Predicted effects of mutations in a 91-residue helical minibinder against molybdenum cofactor biosynthesis protein C from Shouchella

The binder covers a mostly helical surface of the target. Its centre is a run of small and nonpolar residues, mainly alanine and leucine, interspersed with polar and charged side chains. Two neighbouring lysines lie at one edge, a short histidine-containing loop lies at another, and a second target helix borders the patch. All structures and effects described here were computed by a structure prediction model, not measured, and may not reflect real binding.

Target sequence: MWRKQEGARTGLTELPKTNATSQQAIAKTSVQMNRDLYESLQRGALHEASVLENARAAGTLAAKKTSSVLPYCHFKPLSAVAISFDWKVGSGVWELLIEAEVKARHAATVDSEALMAATVTALAVFDSCKSISQSIVLGPCYLSRKRT

Starting binder sequence: SDDEDKEIVFFMYLLAKFLKSKDKGKQKKIAKQMKKLAKKNKKLKKAFKEAGIKDADELIKIAKKEAKAGAKKLLKGSLSKLFKAFQKQLS

The two are predicted to dock like this:
Amino acid sequence: MWRKQEGARTGLTELPKTNATSQQAIAKTSVQMNRDLYESLQRGALHEASVLENARAAGTLAAKKTSSVLPYCHFKPLSAVAISFDWKVGSGVWELLIEAEVKARHAATVDSEALMAATVTALAVFDSCKSISQSIVLGPCYLSRKRT
Amino acid sequence: SDDEDKEIVFFMYLLAKFLKSKDKGKQKKIAKQMKKLAKKNKKLKKAFKEAGIKDADELIKIAKKEAKAGAKKLLKGSLSKLFKAFQKQLS
Repeated sequence: MWRKQEGARTGLTELPKTNATSQQAIAKTSVQMNRDLYESLQRGALHEASVLENARAAGTLAAKKTSSVLPYCHFKPLSAVAISFDWKVGSGVWELLIEAEVKARHAATVDSEALMAATVTALAVFDSCKSISQSIVLGPCYLSRKRT
Repeated sequence: SDDEDKEIVFFMYLLAKFLKSKDKGKQKKIAKQMKKLAKKNKKLKKAFKEAGIKDADELIKIAKKEAKAGAKKLLKGSLSKLFKAFQKQLS
């Protein structure tokens, strides 16, 4: 595995922030389900807690591996990956909401890592549930920042 | 390491498969794979310790009880602590 270190300042422009500044990004997405799949998770046919915990783990690993997939996204150690779930249910909607918060120290943004975490978490839910439903839809994945 | 993290995620998927299975032959094969991973993976051992689980044999006993009780929406007790400990090791 090859990693490029972020230590070369070219002499063109200094970074505007100190190296002590944390970088944060929050990405959101969702998994849109049908009634049958939602009921299968609620009645325990798929053991919902293990589906969600496995998805959280897969998303966490994906955030850490973003530089292995995206060639212009340089490796950076992450200080936090926090993934949360919430349900949006009612009026013909059965939607699992996913939020991924990623933090790192020093300079580089973590937008791609947050997006990777959210996307792969949703994909892992899909993968665990695909035997029950042929109509799973992964929702839009987007950044939602509070501050940097 | 990368290999250790991948093994934790694989262990979590094996545990989910074990909890879902009603076939004792399949459970036995899955348990063997889980024991193998737990012997060599330091992060799995740390997660067991944090959750108050002695070893993979104790985990398998807990998981058998959970599988017999039927699938549950929420994990409780040692399994809940164990999943939190897995996430901590991955972070």

In the starting model, binder helices 1 and 5 made most of the interface. On helix 1, Val9, Met12 and Tyr13 lay against target residues Glu53, Asn54 and Ala57, while Asp2 and Asp5 formed salt bridges with target Lys65 and Lys64. On helix 5, Phe83, Gln87 and Leu90 met target Glu53, Arg56, Ala57 and Thr60. Below, "parent sequence" means the best design so far, with which each mutant was compared.

1. The first mutant carried valine 9 to isoleucine. Checked in silico, it looked like a binder downgrade. Val9, on helix 1, packed against target Ala57; Ile9 kept that contact and added target Leu61. The contacts therefore do not explain the loss, although the extra bulk may have fitted poorly against this part of the helix. The parent sequence was unchanged.

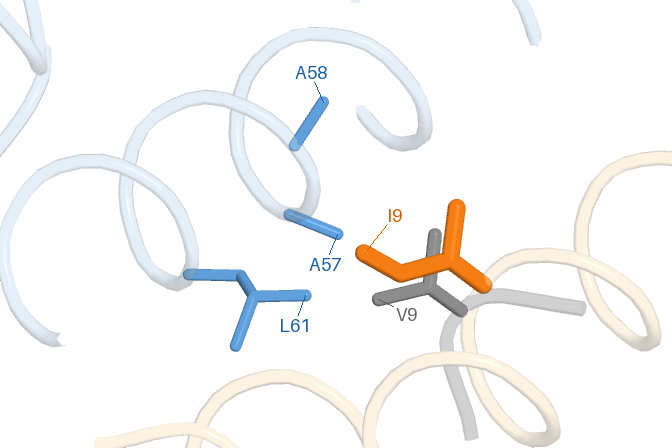
Close-up of valine 9 to isoleucine near target Ala57, Ala58 and Leu61, with the old side chain in gray, the new one in orange and target residues in blue. Only one of the repeated predictions is pictured each time, with dashes for its possible hydrogen bonds; the text counts only contacts that most of the models share.

2. The second mutant carried aspartate 5 to arginine. This mutation was predicted to weaken affinity for the target severely. Asp5, on helix 1, formed a salt bridge with target Lys64. With Arg5 the model no longer placed the binder with confidence, so no new contacts can be described. A likely reason is charge: arginine replaced an attractive partner for Lys64 with a repulsive one. The parent sequence was retained.

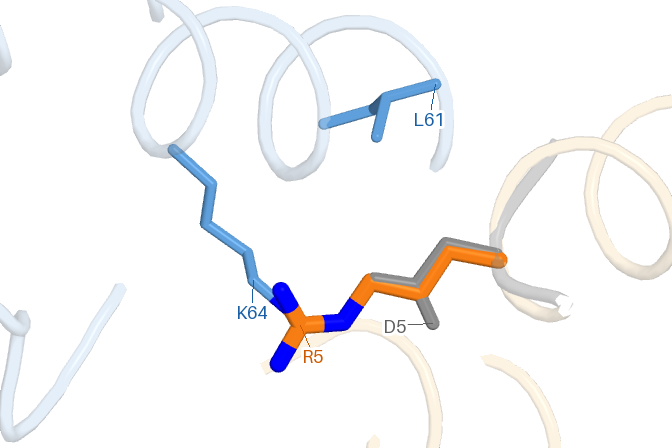
Close-up of aspartate 5 to arginine near target Leu61 and Lys64, with the variant laid onto the earlier design's pose.

3. The third mutant combined tyrosine 13 to arginine with leucine 90 to aspartate. Together, the mutations appeared in the model to compromise binding badly. Tyr13, on helix 1, had packed against target Asn54; Leu90, near the end of helix 5, had packed on target Ala57 and made a backbone hydrogen bond to Lys64. No reliable placement was obtained for the double mutant. Putting charges in place of two largely nonpolar side chains may have been costly, but the pair does not show which change mattered more. The parent sequence stood.

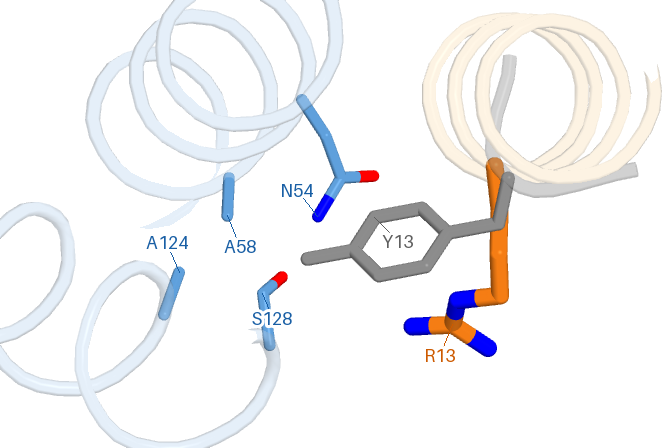
Close-up of tyrosine 13 to arginine near target Asn54, Ala58, Ala124 and Ser128.

4. The fourth mutant carried tyrosine 13 to phenylalanine. The predicted interaction between the target and this variant benefited. Phe13 packed on target Asn54 just as Tyr13 had, and binder Lys43 no longer sat close to the like-charged target Lys64. The tyrosine hydroxyl had no hydrogen bond to the target in the starting model, so removing it may have spared a polar group an unfavourable setting while keeping the aromatic ring. This mutant became the new parent sequence.

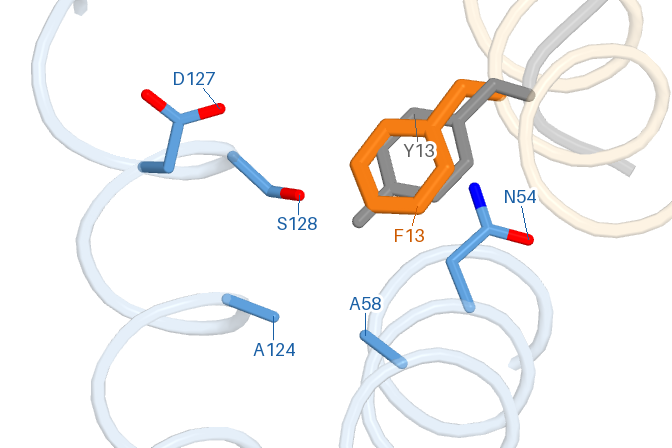
Close-up of tyrosine 13 to phenylalanine near target Asn54, Ala58, Ala124, Asp127 and Ser128.

5. The fifth mutant carried alanine 71 to glycine. With this mutation in place, predicted binding was about the same as for the parent sequence. Ala71, on helix 5, made only light contact with target Gly44, and Gly71 made similarly slight contact with Ala45 and Leu46. Elsewhere, binder Leu74 gained packing on target Ala49, while Lys43 returned to the neighbourhood of Lys64. The small change in side-chain size at a lightly used position probably mattered little. The parent sequence was not replaced.

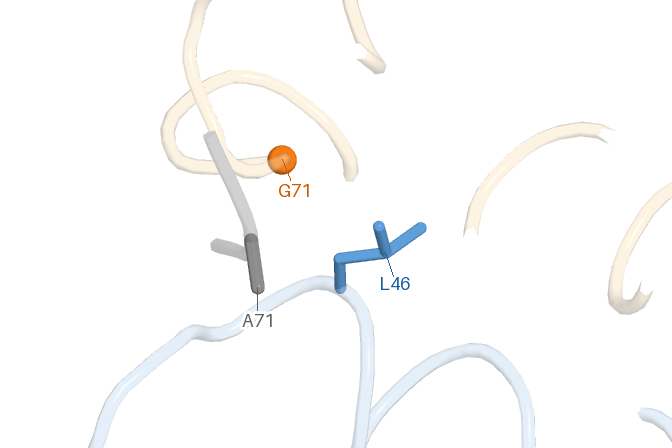
Close-up of alanine 71 to glycine near target Leu46, with the old binder laid onto the new pose.

6. The sixth mutant carried methionine 12 to serine. The binder's predicted grip on the target was loosened. Met12, on helix 1, packed on target Glu53, Asn54 and Ala57 and made a backbone hydrogen bond to Asn54. Ser12 kept only a hydrogen bond to Asn54. Contact with target His47 also moved from binder Leu19 to Ala71, and Lys43 again approached Lys64. Serine is probably too small and polar to replace the nonpolar surface that methionine supplied. The parent sequence was kept.

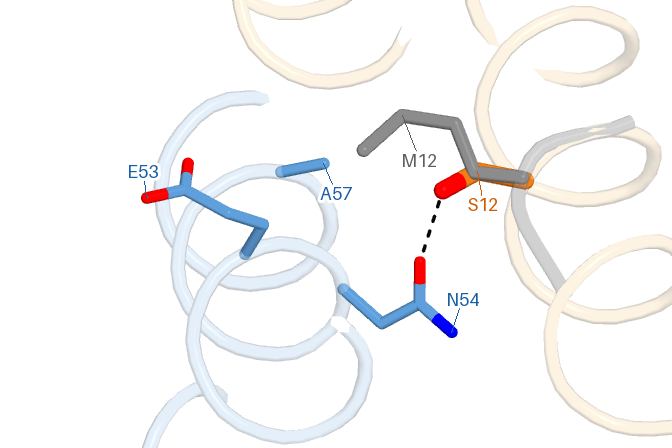
Close-up of methionine 12 to serine near target Glu53, Asn54 and Ala57.

7. The seventh mutant combined methionine 12 to glutamate with leucine 19 to arginine. Checked in silico, the pair looked like a severe binder downgrade. The parent's Met12 contacts with Glu53, Asn54 and Ala57, and its Leu19 packing on target His47, could not be followed because the model gave no dependable placement. Glu12 would bring negative charge towards target Glu53, a plausible source of repulsion, but the separate effect of Arg19 remained unknown. The parent sequence stayed in place.

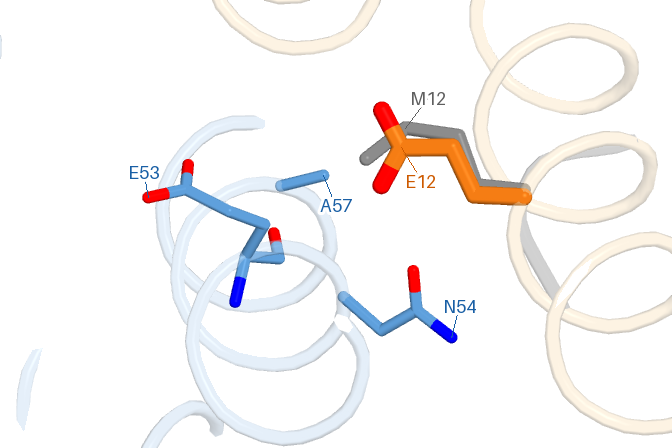
Close-up of methionine 12 to glutamate near target Glu53, Asn54 and Ala57, with the variant laid onto the earlier design's pose.

8. The eighth mutant carried lysine 6 to glutamate. This mutation was predicted to improve affinity for the target. Lys6, on helix 1, had only brushed target Leu61, whereas Glu6 formed a salt bridge with target Lys65. Binder Asp2 lost its own packing and salt bridge with Lys65, and Lys43 again lay near Lys64. Replacing a positive charge with a negative one beside a lysine-rich edge is the likely benefit. This mutant became the new parent sequence.

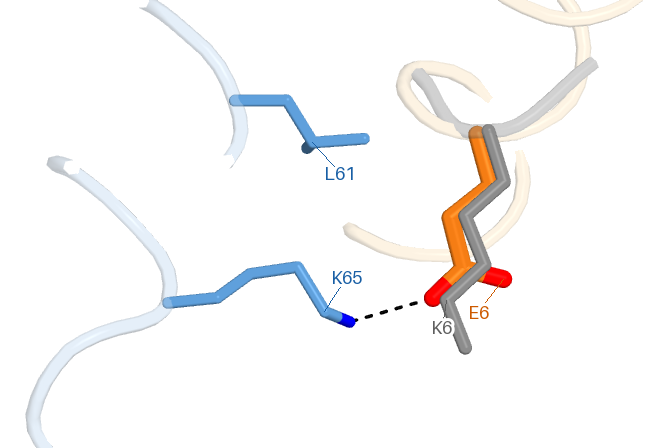
Close-up of lysine 6 to glutamate near target Leu61 and Lys65.

9. The ninth mutant carried leucine 90 to arginine. In the model, this mutation appeared to compromise binding badly. Arg90 still packed on target Ala57 and kept the backbone hydrogen bond to Lys64, but binder Gln87 lost its packing on Arg56 and its hydrogen bond to Thr60. New packing by Glu6 on Leu61, Phe13 on Ala58 and Lys20 on Leu46 did not compensate, nor did the departure of Lys43 from Lys64. A positive side chain near Lys64 was probably unfavourable. The parent sequence was retained.

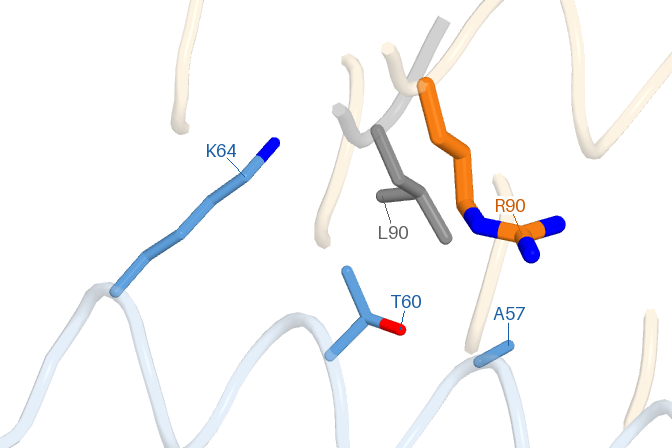
Close-up of leucine 90 to arginine near target Ala57, Thr60 and Lys64.

10. The tenth mutant combined phenylalanine 13 to threonine with lysine 72 to leucine. The predicted interaction between the target and this variant suffered greatly. Thr13 only grazed target Asn54, where Phe13 had packed. On helix 5, Lys72 had lightly touched Gly44, whereas Leu72 packed on target His47 and made a backbone hydrogen bond to it. Loss of the large aromatic side chain may account for the decline, but the two mutations were not separated. The parent sequence was unchanged.

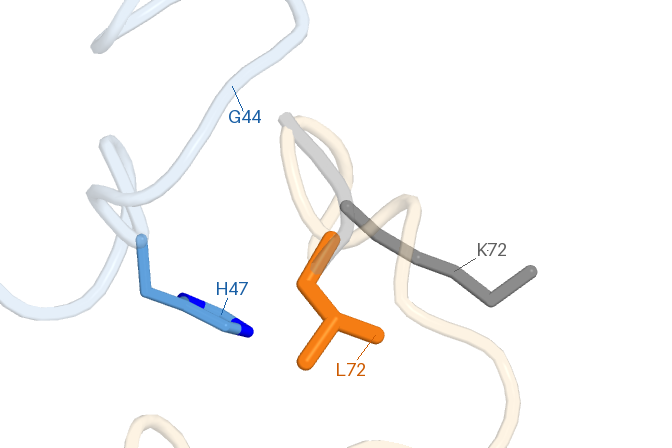
Close-up of lysine 72 to leucine near target Gly44 and His47.

11. The eleventh mutant carried methionine 12 to leucine. With this mutation in place, predicted binding was weaker than for the parent sequence. The backbone hydrogen bond to target Asn54 remained, but the packing of Met12 on Glu53, Asn54 and Ala57 was no longer seen. Leucine is also nonpolar, so hydrophobicity alone seems insufficient here; the longer methionine side chain may suit the surface better. The parent sequence stood.

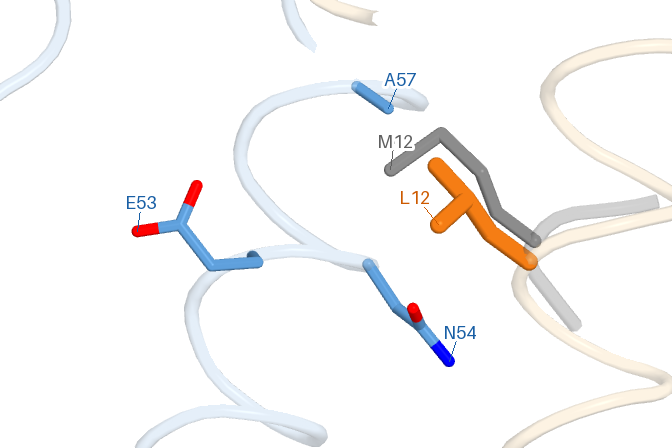
Close-up of methionine 12 to leucine near target Glu53, Asn54 and Ala57.

12. The twelfth mutant combined phenylalanine 13 to leucine with alanine 16 to serine. The binder's predicted grip on the target was loosened. Leu13 made only slight contact with target Asn54, where Phe13 had packed. Ser16, also on helix 1, gained a hydrogen bond to Asn54 in place of Ala16's light contacts with Ser50 and Asn54, while Met12 lost its backbone hydrogen bond to Asn54. The loss of the aromatic ring may have outweighed the new polar contact, though the pair leaves this unresolved. The parent sequence was kept.

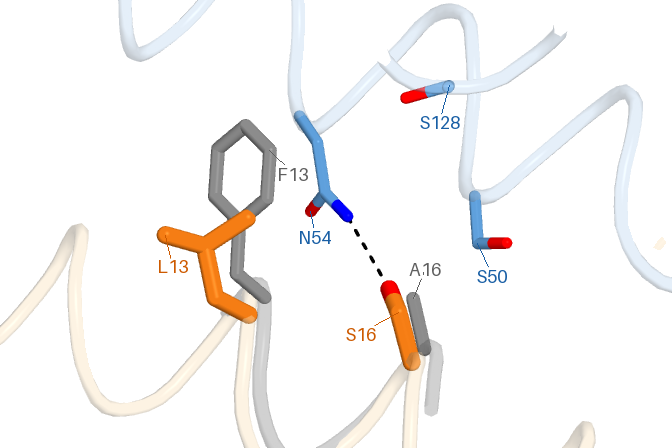
Close-up of alanine 16 to serine and phenylalanine 13 to leucine near target Ser50, Asn54 and Ser128.

13. The thirteenth mutant carried glutamine 87 to phenylalanine. Checked in silico, it looked like a severe binder downgrade. Gln87, on helix 5, packed on target Arg56 and hydrogen-bonded to Thr60. Phe87 packed more broadly, on Glu53, Arg56 and Ala57, but could not replace the hydrogen bond. Lys43 also moved away from Lys64. The loss of a polar side chain suited to Thr60 probably outweighed the added packing. The parent sequence was not replaced.

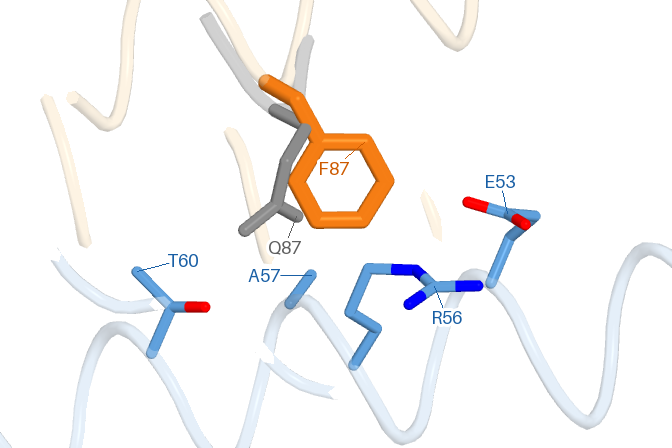
Close-up of glutamine 87 to phenylalanine near target Glu53, Arg56, Ala57 and Thr60.

14. The fourteenth mutant carried serine 91 to tryptophan. This mutation was predicted to weaken affinity for the target. Ser91, the last residue, lay in a loop and lightly touched target Lys64; Trp91 instead packed on target Leu78, Ala80 and Val81, and Lys43 no longer approached Lys64. These contacts look favourable and do not explain the result. The parent sequence was retained.

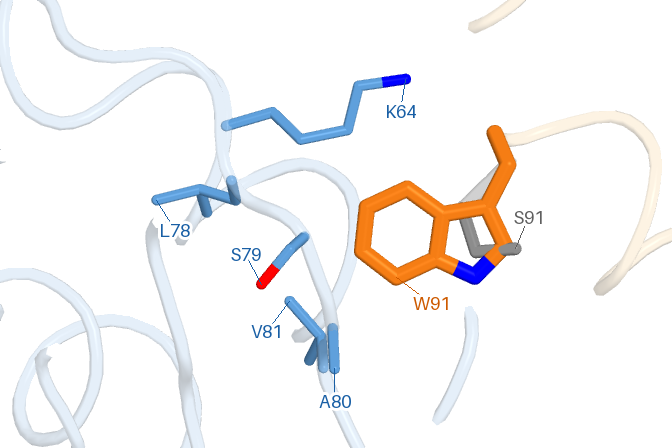
Close-up of serine 91 to tryptophan near target Lys64, Leu78, Ser79, Ala80 and Val81.

15. The fifteenth mutant combined leucine 19 to arginine with phenylalanine 83 to tyrosine. Together, the mutations appeared in the model to boost binding. Leu19 had made a backbone hydrogen bond to target His47; Arg19 hydrogen-bonded to His47 and Ser50 and packed on His47. Phe83, on helix 5, had packed on Ser50 and Glu53; Tyr83 kept the packing on Glu53 and hydrogen-bonded to Ser50. The binder's pose shifted, and Leu75 lost its packing on Ala49. Added polar contacts probably helped, but the credit cannot be divided between the two changes. This mutant became the new parent sequence.

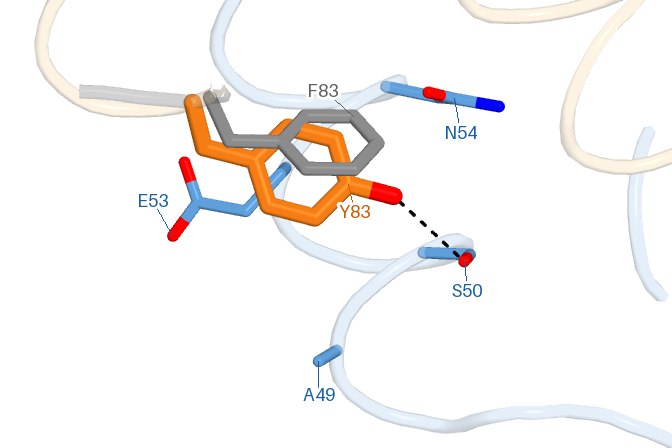
Close-up of phenylalanine 83 to tyrosine near target Ala49, Ser50, Glu53 and Asn54.

16. The sixteenth mutant carried valine 9 to phenylalanine. The predicted interaction between the target and this variant suffered greatly. In the parent sequence Val9 packed on target Ala57 and Leu61; Phe9 kept both contacts and added Ala58, but neighbouring Phe13 lost its packing on Asn54. The large ring was probably too bulky for this position. The parent sequence was unchanged.

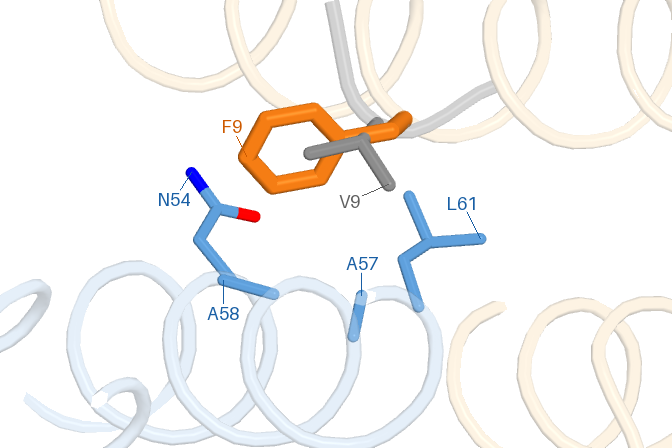
Close-up of valine 9 to phenylalanine near target Asn54, Ala57, Ala58 and Leu61.

17. The seventeenth mutant carried alanine 16 to glutamine. With this mutation in place, predicted binding was about the same as for the parent sequence. Ala16 had lightly touched target Ser50 and Asn54. Gln16 hydrogen-bonded to target Ser128, and the side chain of binder Lys20 hydrogen-bonded to the backbone of the same residue. Burying more polar groups may have offset these gains. The parent sequence stood.

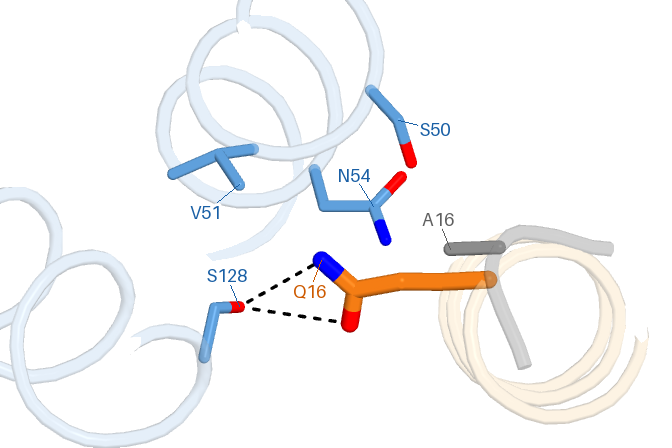
Close-up of alanine 16 to glutamine near target Ser50, Val51, Asn54 and Ser128.

18. The eighteenth mutant carried leucine 90 to aspartate, here without a change at position 13. The binder's predicted grip on the target was greatly loosened. Asp90 packed on target Thr60, but the packing on Ala57 and the backbone hydrogen bond to Lys64 were gone. Gln87 exchanged its hydrogen bond to Thr60 for one to Glu53, and Glu6 gained packing on Leu61. Loss of the nonpolar side chain is the likeliest cause. The parent sequence was kept.

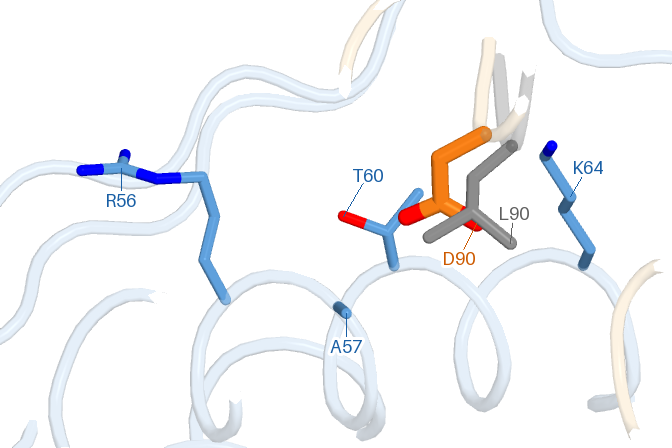
Close-up of leucine 90 to aspartate near target Arg56, Ala57, Thr60 and Lys64.

19. The nineteenth mutant carried methionine 12 to arginine. Checked in silico, it looked like a severe binder downgrade. Arg12 formed a salt bridge with target Glu53, hydrogen-bonded through its side chain to the Glu53 backbone, and packed on Glu53 and Ala57. It lost both contacts that Met12 had made with Asn54, and Arg19 lost its packing on His47. The new charge pairing evidently did not compensate in the model, perhaps because this position favours an uncharged side chain. The parent sequence was retained.

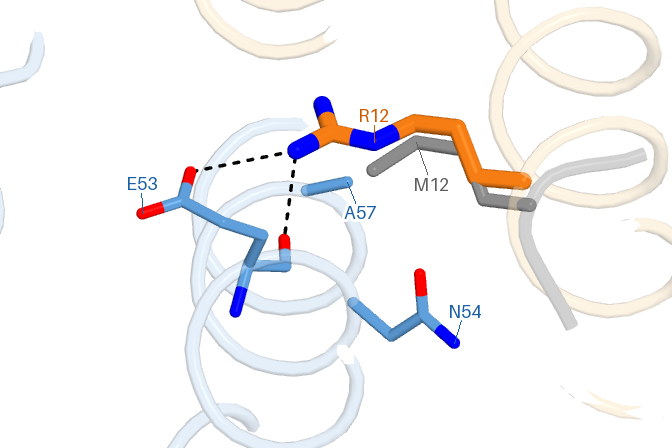
Close-up of methionine 12 to arginine near target Glu53, Asn54 and Ala57.

The best design overall was therefore the mutant from paragraph 15, which carried Glu6, Phe13, Arg19 and Tyr83. It was predicted to bind far more strongly than the starting design, and its interface was modelled with confidence.

Final binder sequence: SDDEDEEIVFFMFLLAKFRKSKDKGKQKKIAKQMKKLAKKNKKLKKAFKEAGIKDADELIKIAKKEAKAGAKKLLKGSLSKLYKAFQKQLS

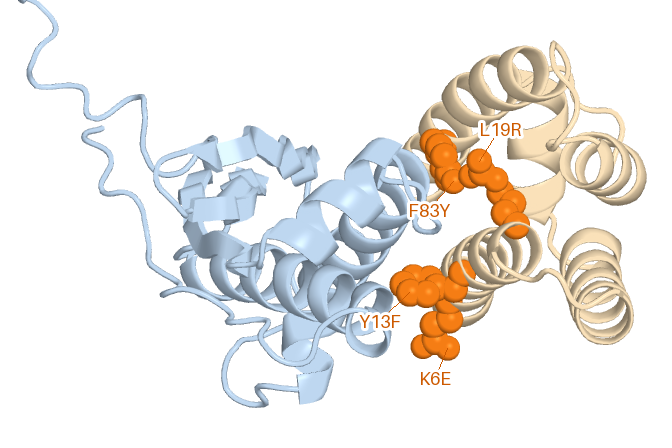
The whole final complex, with the target in pale blue, the binder in pale orange and the side chains that differ from the start shown as orange spheres.

Taken together, the predictions favored a binder that matches a nonpolar centre with selected polar and charged contacts around it. Along helix 1, position 9 favored compact valine over isoleucine or phenylalanine against target Ala57 and Leu61. Position 12 favored methionine: serine, leucine and arginine each weakened predicted binding, and glutamate failed as part of a pair. Position 13 favored phenylalanine near Asn54, with tyrosine less favorable; arginine, threonine and leucine there appeared only in unsuccessful pairs, so their own effects remain uncertain.

Near target Lys64 and Lys65, the predictions favored acidic residues at binder positions 5 and 6, and advised against arginine at position 5. On helix 5, glutamine was favored over phenylalanine at position 87, beside Arg56 and Thr60, and leucine over either arginine or aspartate at position 90. Arg19 and Tyr83 were favored together near His47, Ser50 and Glu53, although their individual contributions are unresolved. Positions 16 and 71 tolerated the single changes tried, without gain. The main things to avoid were charge or excess bulk in the nonpolar centre, and the assumption that more contacts mean better binding: several mutants gained contacts yet were predicted to bind less well.